The target was the HTH-type transcriptional regulator SarZ from Clostridia.

Target sequence: MTDSLKLHNQTGFPVYLCAKQLYNKLNELLMPYDLTYTQMIVMMYLWEVGESNVKEASEALLLDPSTLTPILKRLESKGYITRQRDEEDERSLTIKPTENGMLLKKEVSGIPAEANKIFGLTQEESKALRSLIYKALDNMERDRKNGGN

Starting binder sequence: SRAARRAELNARLAELRQQIEALRQERSVVVGLFWDAYNAGDKEGAQRYADESKAIRQQIAPLFFQMDDVKRQLRQ

The predicted pose of the binder on its target:
């Protein structure tokens, strides 16, 4: 007797729960740094790429520009990033970390690893999980580029 | 003169860096107290230290803005 609507038979529900609990843990651990999880994710992206614009960041993070812009304004007001007109396209804003934003990178570098301890997985299990998650993400990216079908 | 102006601007940068470092050291102590409270399960204490750390970060940010302005003048 198989019931496809039982939560235990769903892959999506446990993925949602894992993400929610990691989100809550990261927000908790980031309190002394005055960062939310989403602000941390934007900073991690900028630390990786060095420089971006709103369109590129929106696409990379899968965050709508109307969601991303307030986050960027908050990070700018805290002194962690600059947002300046692009010399080649005055309608586009160049976004990059400040010196204070680069110092923040060192301060929080251990926080993601600490948050991930809530999963209680071995290194091998963590690698396997990450591999499957990125496989799924890659498939979703391929479908998005091909029109979603 | 240009040399005297640059000496003034560089002295101001040094002053700002000293102020930032003093505040960062103060914040480092407060962040340590946050972790002590957090690890002890003292949620109210952890929140108070997090708020204190935030207040110090708010004092630091304007100093970096001032440094950026001085650096801009040095490039002129």
């Amino acid at each position: 007797m198989t019931d496809s609507l039982k939560l235990h038979n769903q892959t999506g529900f446990p993925v949602y729960l894992c993400a929610k609990q990691l989100y809550n843990k990261l927000n908790e651990l980031l309190m002394p740094y005055d960062l939310t999880y989403t602000q941390m994710i934007v900073m991690m992206y900028l630390w990786e790429v060095g420089e971006s614009n709103v369109k590129e960041a929106s696409e990379a993070l899968l965050l709508d520009p109307s969601t991303l812009t307030p986050i960027l304004k908050r990070l700018e007001s805290k002194g962690y990033i600059t947002r300046q007109r692009d010399e080649e396209d005055e309608r586009s804003l160049t976004i990059k970390p400040t010196e204070n934003g680069m110092l923040l990178k060192k301060e929080v570098s251990g926080i993601p690893a600490e948050a991930n301890k809530i999963f209680g997985l071995t290194q091998e299990e963590s690698k396997a999980l990450r591999s499957l998650i990125y496989k799924a993400l890659d498939n979703m990216e391929r479908d998005r580029k091909n029109g979603g079908n | 003169s240009r040399a005297a102006r640059r000496a003034e601007l560089n002295a101001r940068l040094a002053e700002l860096r000293q102020q930032i470092e003093a505040l960062r050291q103060e914040r480092s102590v407060v962040v340590g107290l946050f972790w002590d409270a957090y690890n002890a399960g003292d949620k109210e204490g952890a929140q108070r230290y997090a708020d204190e750390s935030k207040a110090i970060r708010q004092q630091i940010a304007p100093l970096f803005f001032q440094m950026d302005d001085v650096k801009r003048q040095l490039r002129q």

All structures and binding effects described here came from computation, not from measurement.

## Lys71 to tyrosine

The sequence containing K71Y was predicted to bind the target more loosely than the starting design, the first parent sequence. Lys71, in the binder's second helix, had formed a salt bridge with the target's Glu99, whereas the uncharged tyrosine found no steady partner. The binder's Arg57 also gave up its salt bridge to Glu107 and lay against the target's Asp34 and Tyr80. Losing these charge pairs probably accounted for the decline, and Lys71 stayed.

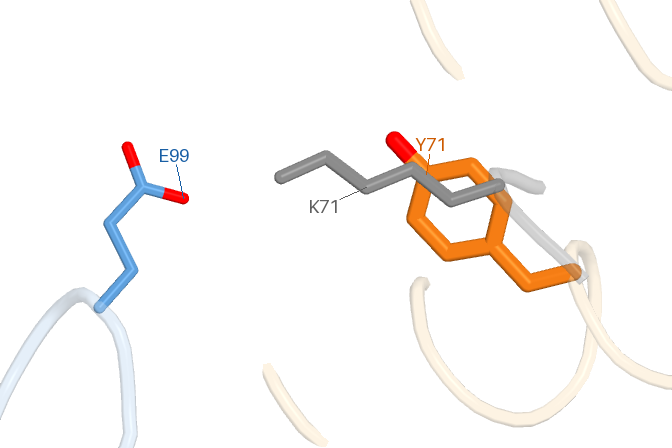
K71Y and the target's Glu99, with the old side chain in gray, the new one in orange and target residues in blue. These views use one predicted model apiece and draw its polar contacts as dashes; only those that persist from model to model count as bonds in the text.

## Gly45 to alanine

In terms of predicted binding, G45A left the binder on par with the parent sequence. Neither residue at this second-helix position made steady contact with the target. Alanine generally suits a helix better than glycine does, but no benefit showed here, and the mutation was not kept.

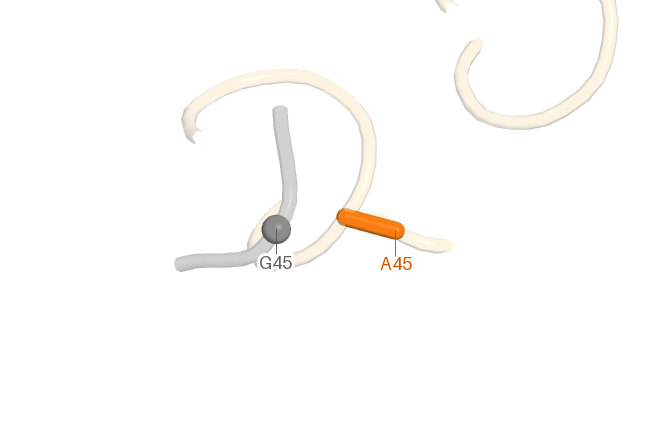
G45A, with no target residue near enough to be drawn.

## Met67 to phenylalanine

M67F appeared detrimental to binding in the model. Met67, in the second helix, had only grazed the target's Glu99, and the phenylalanine made no lasting contact. A rigid ring may have fitted less easily than a flexible methionine, but so small a change in contacts did not really explain the result. Met67 was retained.

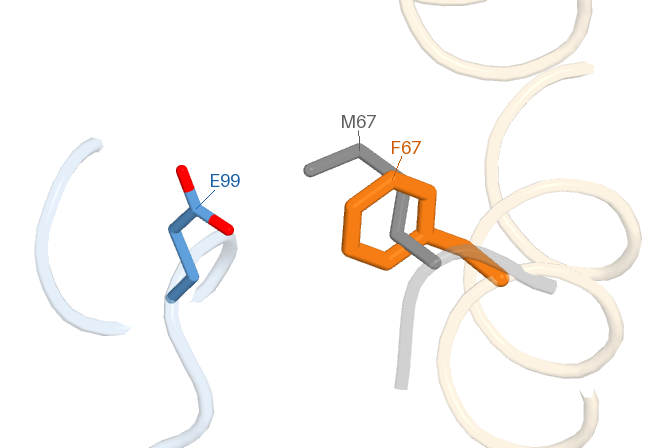
M67F beside the target's Glu99.

## Phe64 to proline

The F64P mutant was predicted to underperform the parent sequence. The ring of Phe64 had rested against the target's Glu99 and Asn100, and proline engaged neither. Elsewhere, the binder's Arg24 lost its salt bridge to Glu107 and its Tyr38 left Glu28, although its Arg57 picked up Asp34. Proline lacks a backbone amide hydrogen and tends to bend helices, so it may have disturbed the second helix as well as removing a broad packing surface. Phe64 stayed.

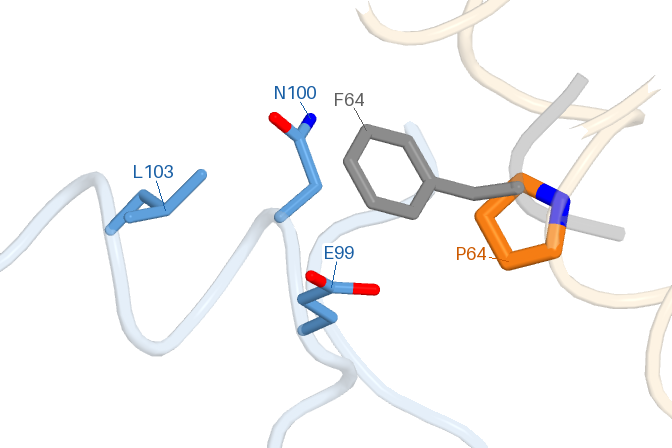
F64P with the target's Glu99, Asn100 and Leu103.

## Arg57 to tryptophan

With R57W, the binder was expected to hold the target more loosely. From the second helix, Arg57 had donated a hydrogen bond to the backbone of the target's Pro32, lain along Tyr33 and paired with Glu107. Tryptophan leaned on the target's Tyr80 instead, while the binder's Ala61 met Lys78 and its Tyr38 lost Glu28. The new packing apparently could not replace a side chain that combined reach, positive charge and hydrogen bonding, and the arginine was kept.

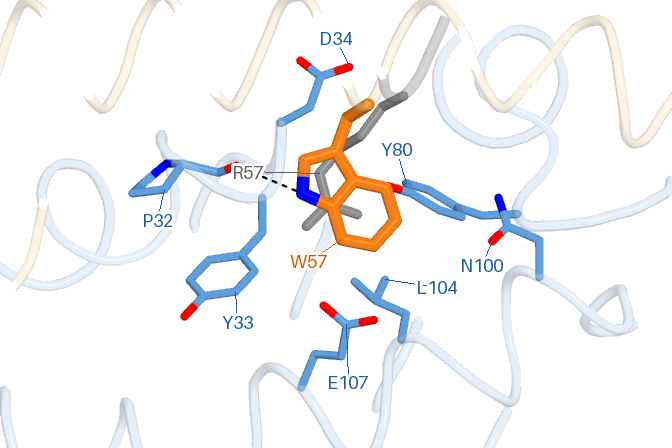
R57W among the target's Pro32, Tyr33, Asp34, Tyr80 and Glu107.

## Ser53 to leucine

Judged by computed binding, S53L made the binder inferior to the parent sequence. Ser53, in the second helix, had both touched the target's Pro32 and hydrogen-bonded to its backbone. Leucine kept the touch but had no hydroxyl to offer. The binder's Trp35 also shifted from the target's Ile111 to Pro32. This close approach to the target's main chain seemed to suit a small polar residue, and the serine remained.

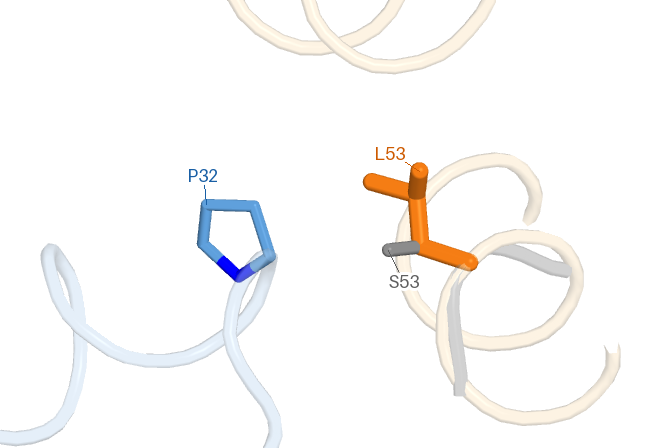
S53L next to the target's Pro32.

## Val31 to methionine

V31M appeared inconsequential for predicted binding. Val31, in the binder's first helix, had sat against the target's Tyr33, and the longer methionine reached Pro32 as well. Meanwhile, the binder's Tyr38 lost touch with Glu28. Either hydrophobic side chain seemed adequate here, and with nothing gained overall the valine stayed.

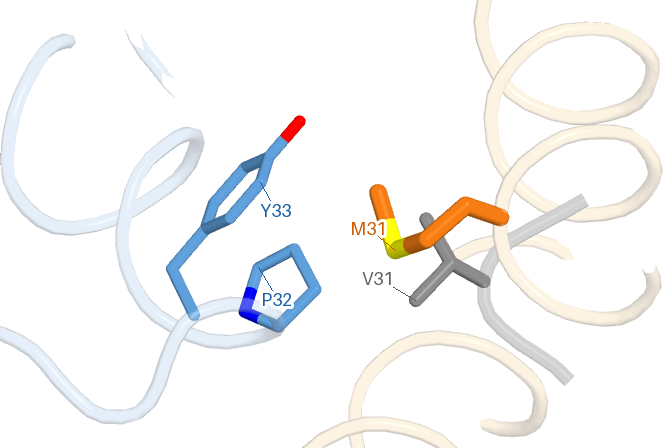
V31M with the target's Pro32 and Tyr33.

## Pro62 to aspartate

The P62D mutant outperformed the parent sequence in the predictions. Neither residue made steady contact with the target, so the effect was presumably indirect, and removing a proline from the second helix may have let it adopt a more favorable shape. The binder's Arg57 left the target's Pro32, Tyr33 and Glu107 to lie against Asp34 and form a salt bridge with it, while the binder's Arg27 took over the hydrogen bond to the Pro32 backbone. P62D was carried forward into the parent sequence.

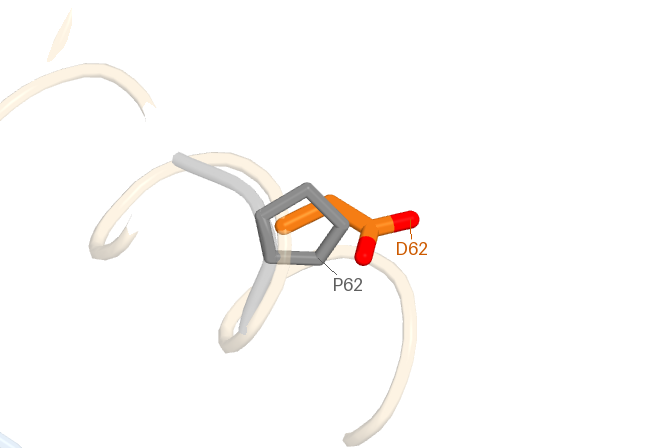
P62D, with no target residue close enough to be shown.

## Phe34 to methionine

The sequence containing F34M was predicted to bind far more loosely than the parent sequence, which now carried Asp62. Phe34, in the first helix, had covered the target's Met31 and Pro32. With methionine, the binder could no longer be placed on the target with confidence, so there were no reliable new contacts to read. A flat aromatic face stacks well on proline, and a flexible chain was probably a poor substitute. Phe34 was retained.

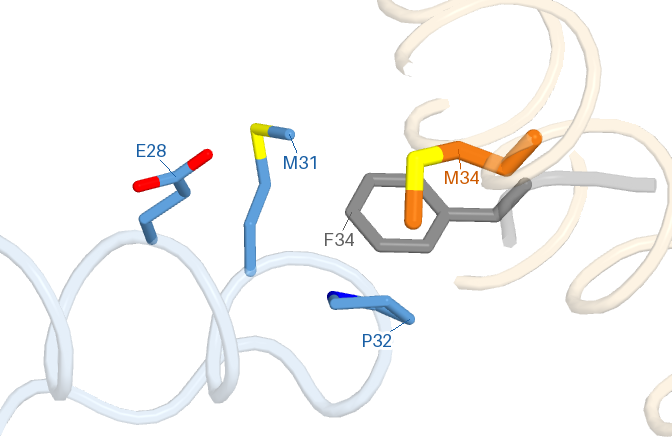
F34M with the target's Glu28, Met31 and Pro32.

## Ser53 to tryptophan

For modelled binding, S53W made the binder far inferior to the parent sequence. Where serine had fitted against the target's Pro32 and hydrogen-bonded to its backbone, tryptophan gave no dependable picture of the complex. Together with the leucine mutant, this suggested that there was little room here and that the penalty grew with bulk. Ser53 stayed.

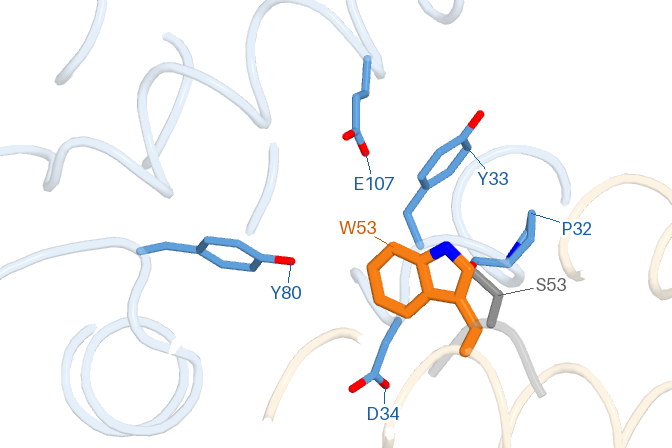
S53W among the target's Pro32, Tyr33, Asp34, Tyr80 and Glu107.

## Phe65 to alanine

F65A appeared severely detrimental to computed binding. Phe65, in the second helix, had lain over Gly79 in a loop of the target, and alanine made no steady contact. Because glycine has no side chain, it leaves backbone exposed for a ring to lie against, and a methyl group was probably too short to reach it. The phenylalanine was kept.

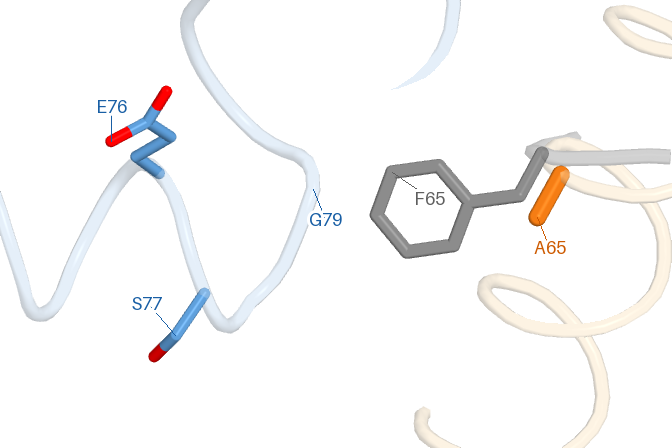
F65A facing the target's Glu76, Ser77 and Gly79.

## Arg17 to lysine

The R17K mutant was computed to fall short of the parent sequence. Arg17, in the first helix, had formed a salt bridge with the target's Glu99, but lysine made no steady contact despite carrying the same charge. The longer reach of arginine and its forked guanidinium group presumably mattered for meeting this carboxylate. Arg17 remained.

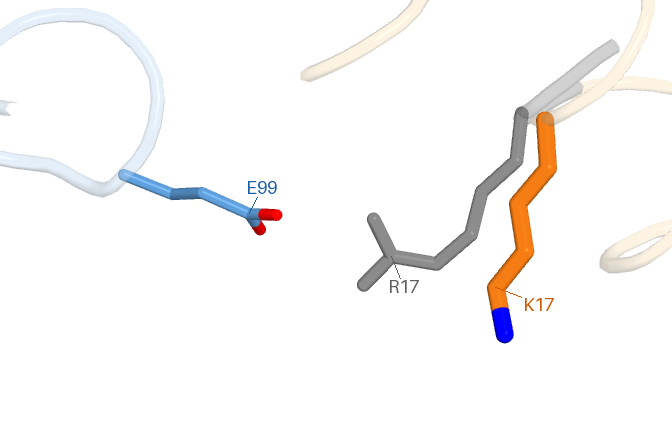
R17K and the target's Glu99.

## Trp35 to methionine

The sequence containing W35M was expected to bind about as tightly as the parent sequence. Trp35, in the first helix, had spanned the target's Leu29 and Ile111, and methionine kept only Leu29. The binder's Tyr38 gained packing against Lys25, while its Arg27 lost the hydrogen bond to Pro32 and its Phe65 drifted off Gly79. The full bulk of tryptophan seemed dispensable on this hydrophobic patch, but methionine offered no advantage and was not adopted.

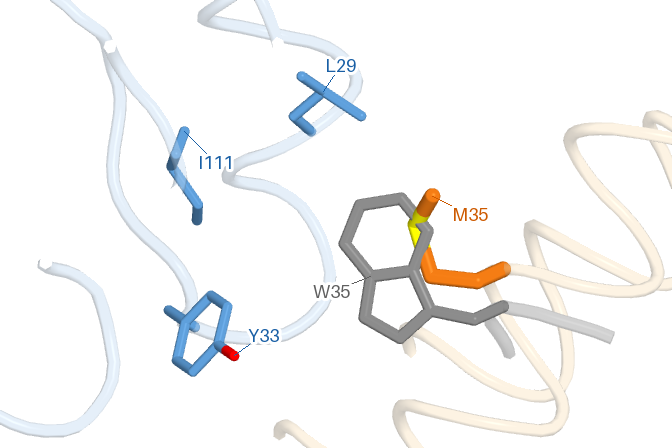
W35M with the target's Leu29, Tyr33 and Ile111.

## Ala61 to histidine

By predicted binding, A61H left the binder well below the parent sequence. Ala61, in the second helix, had just brushed the target's Lys78 and Asn100. Histidine pressed against Lys78 and Gly79, but the binder's Phe65 lost Gly79 and its Tyr38 lost Leu29. The larger side chain may have wedged into a narrow gap and unsettled packing across the interface. Ala61 stayed.

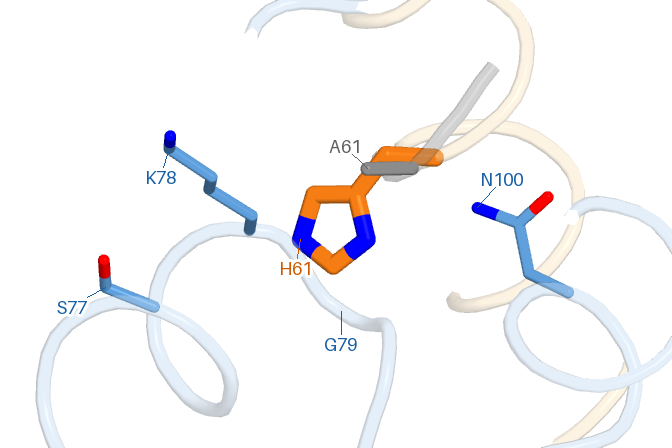
A61H among the target's Ser77, Lys78, Gly79 and Asn100.

## Phe65 to tyrosine

F65Y appeared harmful to binding in the model. Although tyrosine preserved the aromatic ring, it did not hold the contact that phenylalanine had made with the target's Gly79. The added hydroxyl may have been hard to accommodate against the loop. The predicted penalty was milder than with alanine, so the ring perhaps retained some value, but Phe65 was kept.

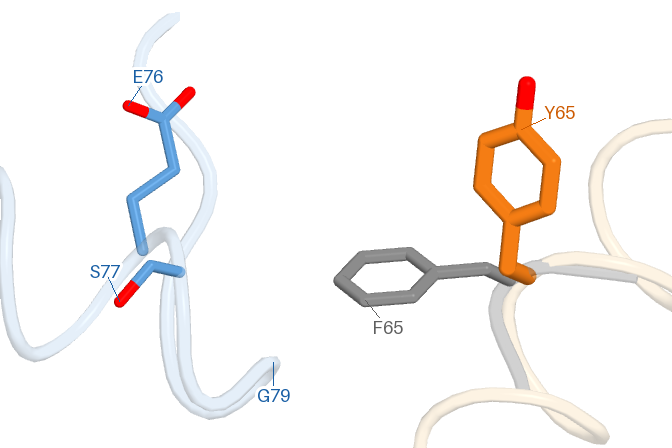
F65Y facing the target's Glu76, Ser77 and Gly79.

## Trp35 to phenylalanine

The W35F mutant surpassed the parent sequence in predicted binding. Like the earlier methionine, phenylalanine kept the target's Leu29 and let go of Ile111, but it also settled against Pro32 and Tyr33. A compact aromatic ring apparently fitted this nonpolar surface better than either the broad indole or the flexible chain. W35F joined P62D in the parent sequence.

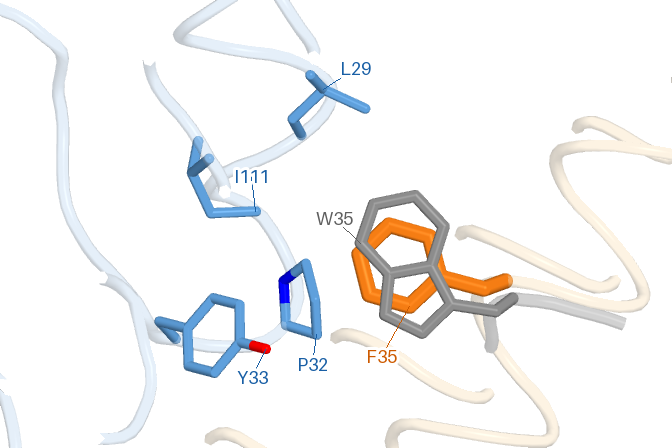
W35F with the target's Leu29, Pro32, Tyr33 and Ile111.

## Arg27 to glutamine

Adding R27Q gave a sequence predicted to bind the target more tightly. Arg27, in the first helix, had hydrogen-bonded to the backbone of the target's Pro32 and paired with Glu107, whereas glutamine only skimmed Glu107. The binder's Arg57 then left Asp34 and Lys78 and recovered its original hydrogen bond to Pro32, packing against Tyr33 and salt bridge to Glu107. The two arginines may have been competing for the same partners, with a shorter, neutral residue at 27 leaving the site to Arg57. R27Q was carried forward.

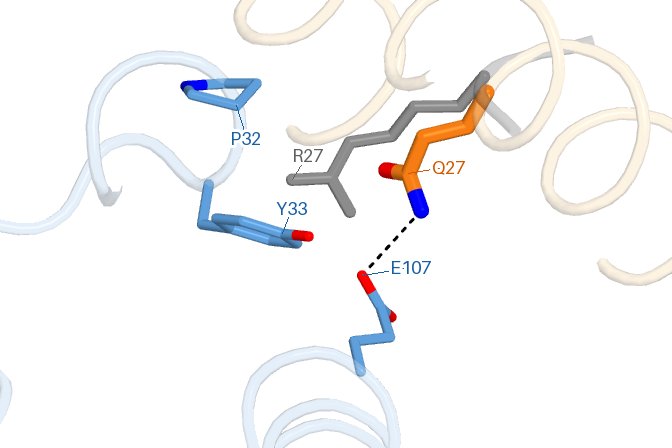
R27Q with the target's Pro32, Tyr33 and Glu107.

## Phe34 to leucine

In terms of expected binding, F34L made the binder much inferior to the parent sequence, now P62D+W35F+R27Q. Leucine still touched the target's Pro32 but lost the contact that phenylalanine had made with Met31. Around it, the binder's Phe35 left Tyr33, its Tyr38 left Leu29, and its Arg57 lost the hydrogen bond to Pro32. As with methionine, hydrophobicity alone seemed insufficient, and the ring probably helped to seat its neighbors. Phe34 stayed.

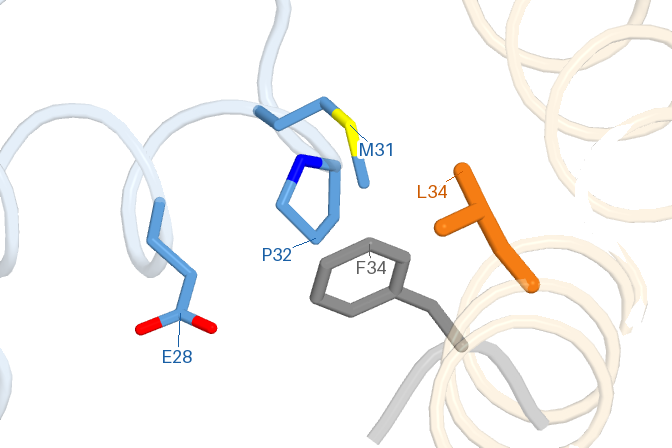
F34L with the target's Glu28, Met31 and Pro32.

## Ala50 to leucine

A50L appeared unfavorable for computed binding. Ala50, in the second helix, had tucked against the target's Met31. Leucine reached Pro32 too, and the binder's Arg57 gained a hydrogen bond to Tyr80. However, the binder's Phe35 lost Tyr33, and its Tyr38 lost both its packing against Leu29 and its hydrogen bond to Lys25. The extra bulk probably nudged the first helix out of position, and the alanine was retained.

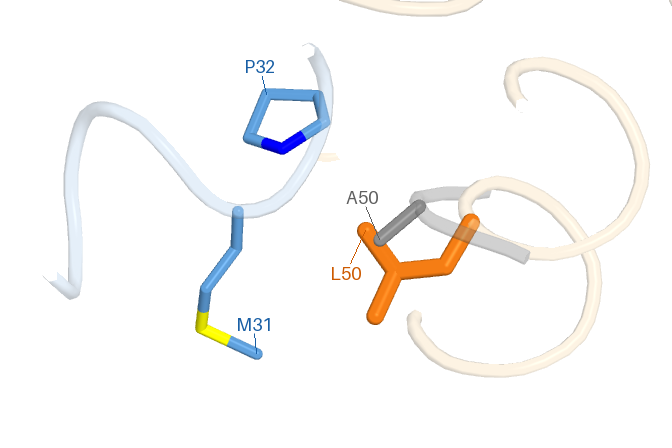
A50L beside the target's Met31 and Pro32.

## What the predictions favor

The best design overall was P62D+W35F+R27Q, which was predicted to bind far better than the starting design, with a confidently modelled interface.

Final binder sequence: SRAARRAELNARLAELRQQIEALRQEQSVVVGLFFDAYNAGDKEGAQRYADESKAIRQQIADLFFQMDDVKRQLRQ

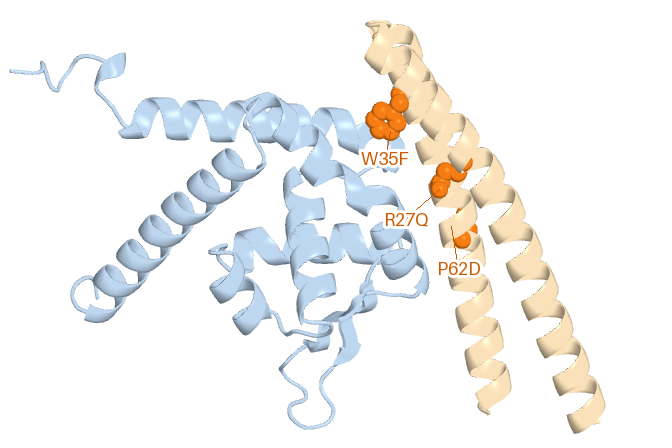
The final complex, with the target in pale blue, the binder in pale orange and the side chains that differ from the start as orange spheres.

The predictions favored a binder that wrapped the target's Met31, Pro32 and Tyr33 in closely fitted side chains. Phenylalanine at binder position 34 could not be replaced by methionine or leucine, and phenylalanine was the best residue tried at 35. Position 31 accepted valine or methionine. The binder's Tyr38, never mutated, extended this patch by lying against Glu28 and Leu29 and hydrogen-bonding to Lys25 and Glu28. On the second helix, the model preferred phenylalanine at 64, against the target's Glu99, Asn100 and Leu103, and at 65, over Gly79.

The target's acidic residues called for well-placed positive charges, with the binder's Arg17 and Lys71 meeting Glu99 and its Arg24 and Arg57 meeting Glu107. The Pro32 backbone took hydrogen bonds from the binder's Ser53 and Arg57, and a neutral glutamine at 27 was favored over another arginine near that site.

The changes to avoid, according to these predictions, were added bulk at binder positions 50, 53 and 61, loss of the ring at 34, 64 or 65, a hydroxyl on the ring at 65, and replacement of the charged residues at 17, 57 or 71, even by lysine at 17. Phenylalanine at 67 was also disfavored, and so was proline within the second helix, where aspartate served better at 62 and phenylalanine at 64.